Researcher: The target is an Rrf2 family transcriptional regulator from Bacillales.

Target sequence: MGSNSHFTIALHILSRIEMEHDKSQPYISSELIARSVNTHAVFIRRILSALNKAGLVEVRRGGVNGGWILAKSAEDITLLDVYDAVEEKPLNGLHHSEPNRACPIGRGIQPALYKYYESAEAAFRHDLAKTTLATLVAETLEHAAKE

Starting minibinder: MSEEEIKKQAKFYKKKGKNLDEKERKRLLKLLKKFAERLNDPKVPSEVKELIRIAIIILIQAIETKEDAKEALEIFKKAGVRAYLFAALEKKAK

Modeller: Every structure and binding outcome here is a prediction, with no affinity measurement behind it.

Researcher: What happens with I58L and L59V in the binder's third helix, plus R82S in a loop?

Modeller: Predicted binding is reduced. Neither this design nor the start has a reliable placement on the target, so contacts cannot explain the difference. The start remains the working design.

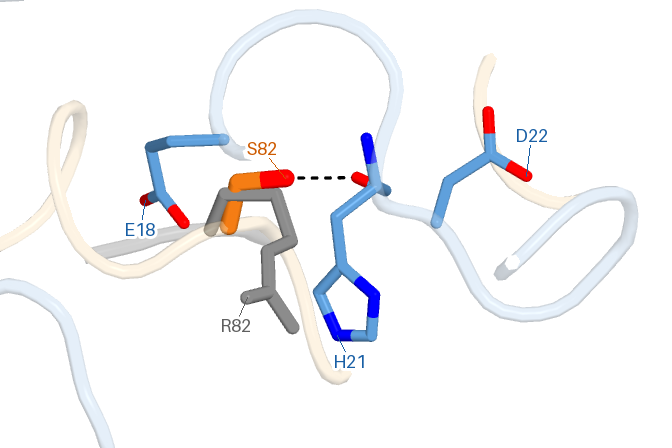
R82S beside target E18, H21 and D22, with the old side chain gray, the new one orange and target residues blue. Each close-up shows one of several predicted models, with close polar atoms joined by dashes; the discussion ignores those that don't recur across predictions.

Researcher: And R82P, with A87S and A88P in the fifth helix?

Modeller: That underperforms the start in silico, so we leave it. The placement is still uncertain. Proline within a helix could disrupt it, but no swap is isolated here.

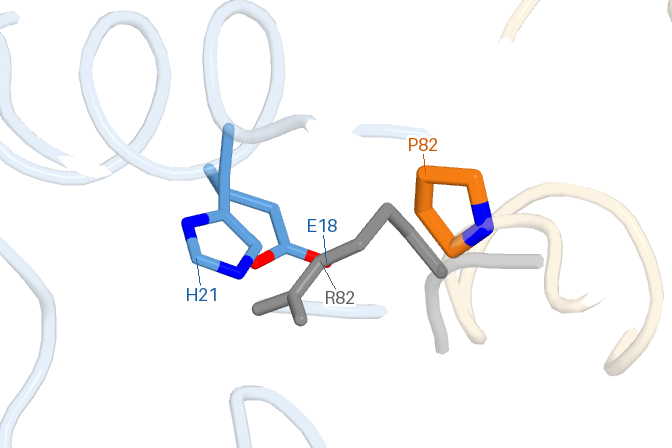
R82P with target E18 and H21.

Researcher: What about K23E, I54M and A83P, in the second, third and fifth helices?

Modeller: The predicted effect is strongly positive, and this becomes the working design. A defined complex now appears. Binder M54 rests against target L141, A144 and A145, a nonpolar patch suited to flexible methionine. Binder P83 meets target A74 from the start of its helix, where proline is usually comfortable. Binder E23 makes no lasting contact. Any of the swaps could contribute.

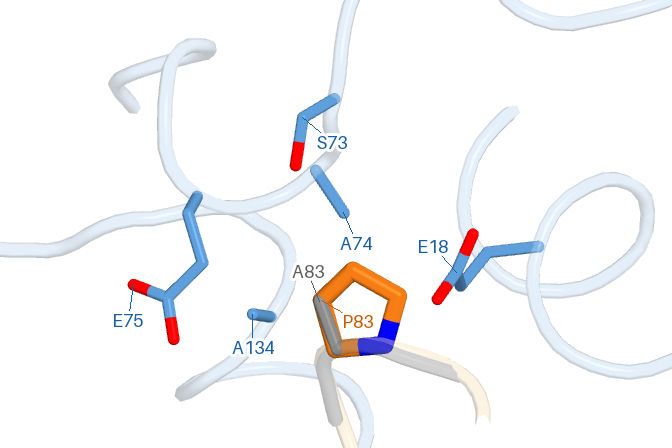
A83P with target E18, S73, A74, E75 and A134.

Researcher: How do the helix swaps N40T, E50M and A88D fare?

Modeller: Predicted binding is greatly reduced, so they are dropped. Binder E50 formed a salt bridge with target R16, though near the like-charged E20. Methionine touches target M19 and E20 instead, removing both the repulsion and the bridge. T40 loses asparagine's contact with target K23, and D88 loses alanine's faint contact with target A138 and E142, whose charge may repel it. Elsewhere, binder Y84 shifts its contacts, and K14 and A87 lose their hold.

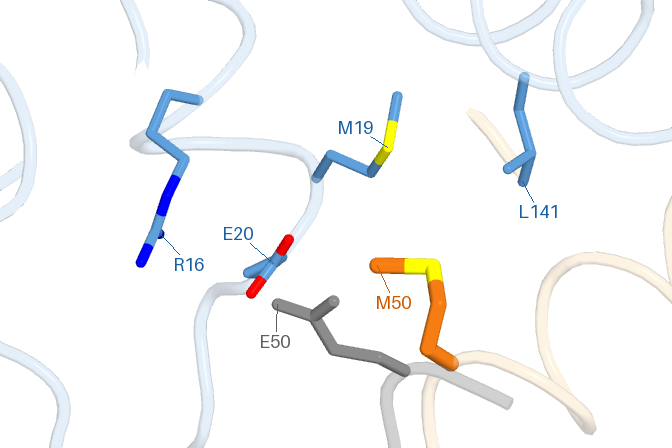
E50M with target R16, M19, E20 and L141.

Researcher: What if we combine K14G, R53F and R82L?

Modeller: The design badly underperforms in silico, with no dependable placement, and we discard it. Binder K14, in the first helix, hydrogen-bonded to the backbone of target A145. R53, in the third, did likewise with target M19 and paired with E20. R82 lay against target E18 and H21, forming a salt bridge and a hydrogen bond respectively. None of the new side chains can supply those polar bonds, which probably matters.

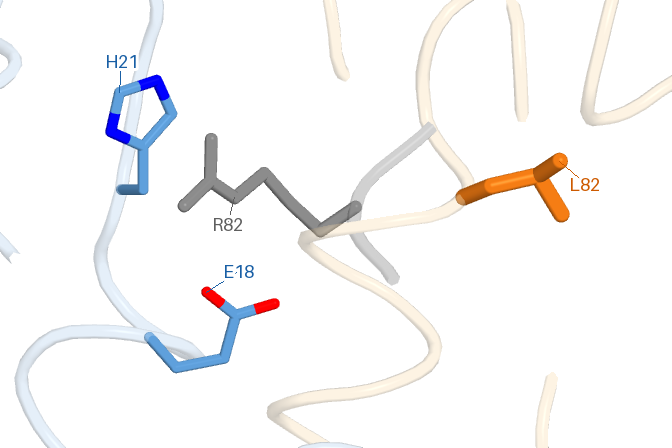
R82L, laid onto the earlier design's pose, with target E18 and H21.

Researcher: What does E90R do alone?

Modeller: It improves predicted binding and joins the working design. Glutamate at this fifth-helix position had no persistent partner, whereas arginine forms a salt bridge with target E75. Putting a long, positive side chain near that acid is the likely benefit.

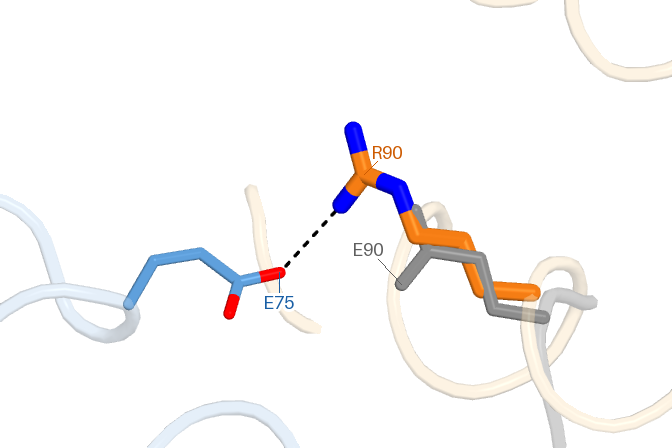
E90R with target E75.

Researcher: And I57V with R82Y?

Modeller: The predicted effect is sharply negative, so neither stays. The complex is no longer reliably modelled. Binder I57, in the third helix, leaned on target L141 and E142, and valine has less reach. Tyrosine can hydrogen-bond but cannot replace arginine's charge pairing with target E18. Either loss could be responsible.

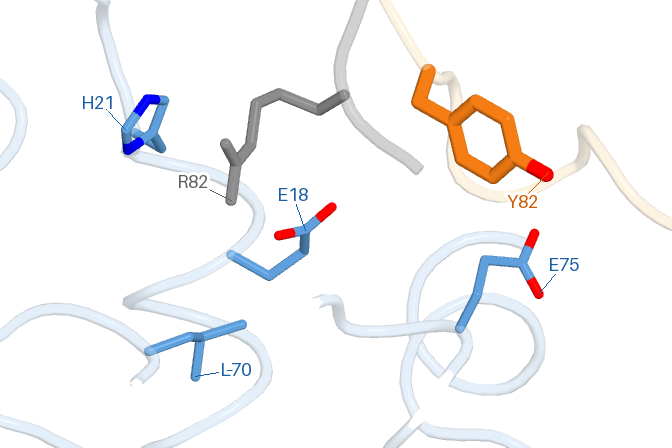
R82Y, laid onto the earlier design's pose, with target E18, H21, L70 and E75.

Researcher: What about D21N in a binder loop?

Modeller: Predicted binding is essentially unchanged, and the working design keeps aspartate. Neither residue engages the target consistently, so this charge appears to matter little. Binder M54 loses touch with target L141 at no evident cost.

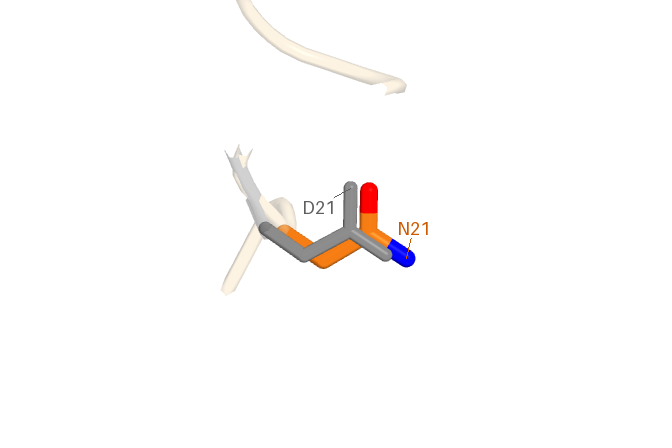
D21N, with no target residue close enough to draw.

Researcher: How about P42R in a loop and A79Y in the fourth helix?

Modeller: That pair underperforms by a wide margin in silico and is set aside. Binder P42 only grazed target S24, while R42 has no regular partner, nor does either residue at 79. Elsewhere, binder N40 leaves target K23, R53 loses its hydrogen bond and packing with target M19, and Y84 gains target A138. The damage may be indirect, perhaps through a changed loop or crowding by tyrosine.

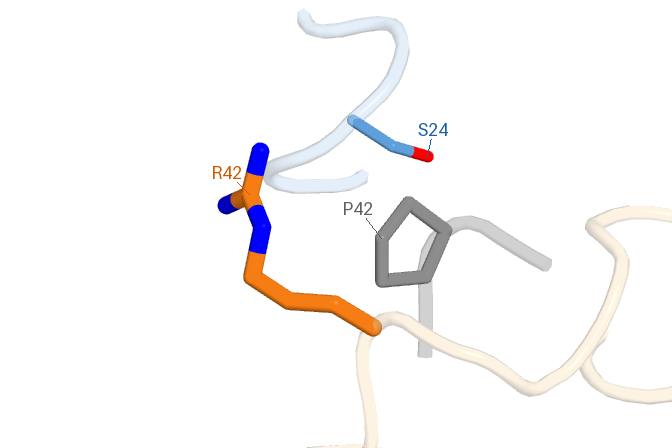
P42R with target S24.

Researcher: What does R82F do by itself?

Modeller: Predicted binding is severely reduced, and the model cannot settle on a placement, so arginine stays. This isolates binder position 82. Phenylalanine offers bulk but neither the salt bridge to target E18 nor the hydrogen bond to H21, suggesting that this site needs more than nonpolar contact.

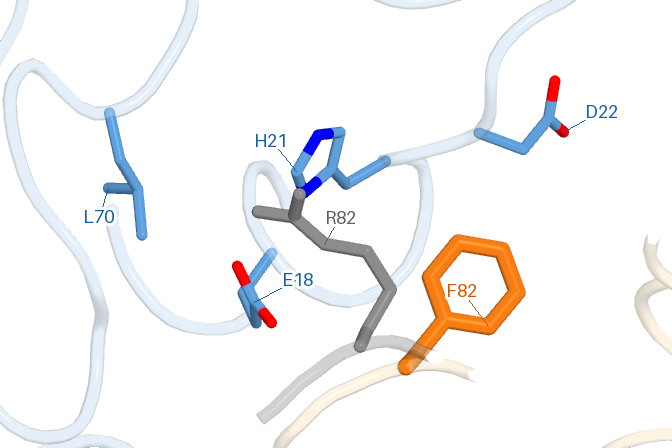
R82F with target E18, H21, D22 and L70.

Researcher: And Q61L in the third helix, together with A79I?

Modeller: This outperforms the working design in silico and replaces it. Binder Q61 touched and hydrogen-bonded to target E142. Leucine gives up that bond but lies against both E142 and K146, plausibly along their hydrocarbon stems. I79, like alanine, has no consistent target contact, though it might help the fold. Binder N40, M54 and I58 lose contact with target K23, L141 and A145 respectively. The gain belongs to the pair of swaps.

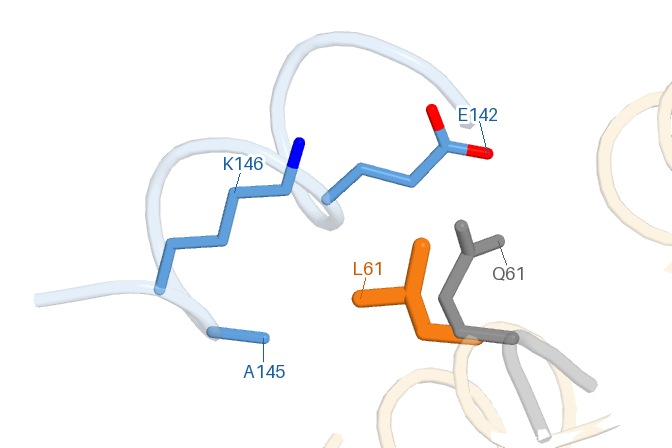
Q61L with target E142, A145 and K146.

Researcher: What comes of L51V, L61K and P83H?

Modeller: The predicted effect is heavily negative, with no trustworthy complex, so we pass on it. Binder L51, in the third helix, had no regular target contact. Lysine at 61 brings charge where leucine lay against target E142 and K146, and histidine replaces the compact proline beside target A74 and E75. Disturbed packing is plausible, but the cause is unresolved.

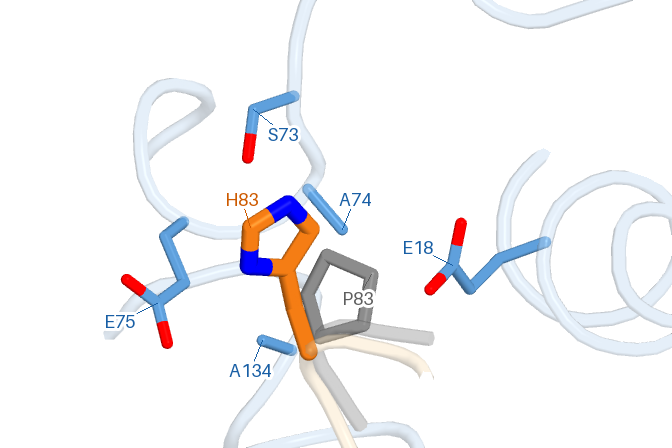
P83H with target E18, S73, A74, E75 and A134.

Researcher: And L61M, P83K and A87V?

Modeller: Predicted binding is much reduced, and the working design stands. Binder M61 keeps leucine's partners. K83 retains target E75 but loses A74, while V87 extends alanine's contact with target A134 to T135 and A138. Binder R53 and Y84 gain contacts too. However, R82 loses its packing with target E18, Y84 its backbone hydrogen bond to E18, and K91 its salt bridge to target E139. Larger side chains may be nudging the fifth helix out of position.

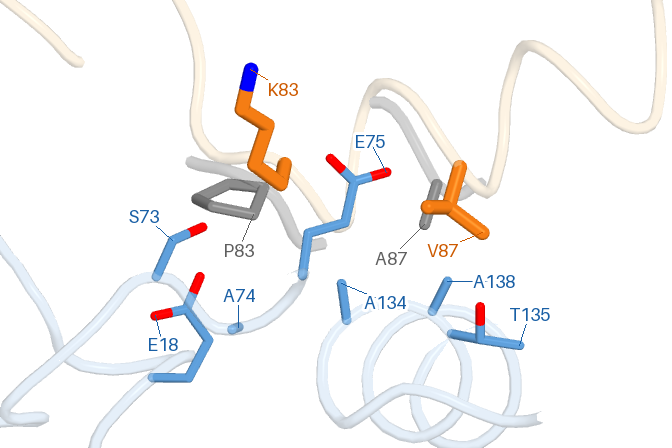
P83K and A87V with target E18, S73, A74, E75, A134, T135 and A138.

Researcher: What about L61R with Y84K?

Modeller: In silico it underperforms markedly and has no clear placement, so it is rejected. Binder Y84, in the fifth helix, nestled among target E18, M19, A134, V137 and L141, with a backbone hydrogen bond to E18. Slender, charged lysine probably suits that largely nonpolar pocket poorly. Arginine at 61, beside target K146, may also contribute.

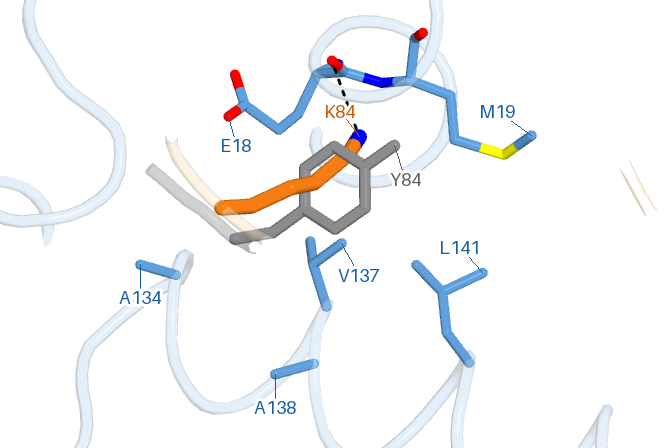
Y84K with target E18, M19, A134, V137, A138 and L141.

Researcher: And L61A with R82K?

Modeller: The predicted effect is strongly negative, so neither is kept. Binder A61 no longer reaches target E142 or K146. K82 preserves the salt bridge to target E18 and the hydrogen bond to H21, and adds a bond to E18's backbone, but no longer lies against H21. Binder R53 gains a salt bridge to target D22, while Y84 loses its hydrogen bond to E18 and contact with M19. Keeping the charge at 82 does not suffice here, though either swap could be the cause.

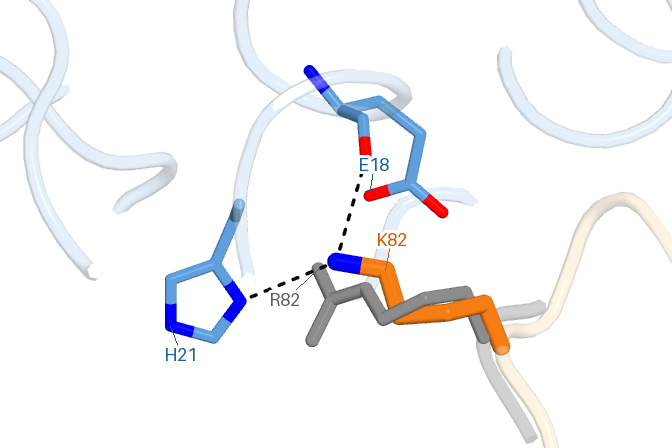
R82K with target E18 and H21.

Researcher: Which design is best overall?

Modeller: The one carrying K23E, I54M, Q61L, A79I, A83P and E90R. Its predicted binding is greatly improved over the start, and its interface is confidently modelled.

Final sequence: MSEEEIKKQAKFYKKKGKNLDEEERKRLLKLLKKFAERLNDPKVPSEVKELIRMAIIILILAIETKEDAKEALEIFKKIGVRPYLFAALRKKAK

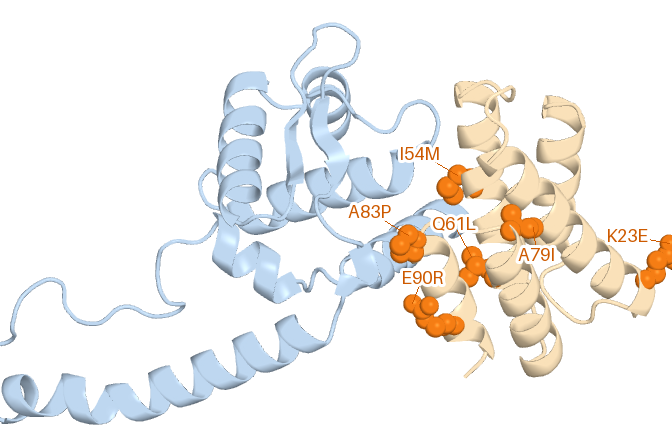
The whole final complex, with the target pale blue, the binder pale orange and side chains differing from the start as orange spheres.

Researcher: What does this target want from a binder?

Modeller: The predictions favor positive side chains facing its acids: binder R82 at target E18 and H21, R90 at E75, K91 at E139 and E142, and K49 at D22. Binder K14 and R53 donate hydrogen bonds to the target backbone at A145 and M19. Single swaps support positions 82 and 90 most directly.

They also favor aromatic Y84 in the pocket around target M19, V137 and L141, with nonpolar M54, I57 and L61 along the target's last helix, and compact P83 and A87 against target A74 and A134.

Avoid phenylalanine at binder position 82, and probably other uncharged residues there. On the weaker evidence of combined swaps, be wary of charge or a very short side chain at 61, lysine at 84, and extra bulk at 83 or 87.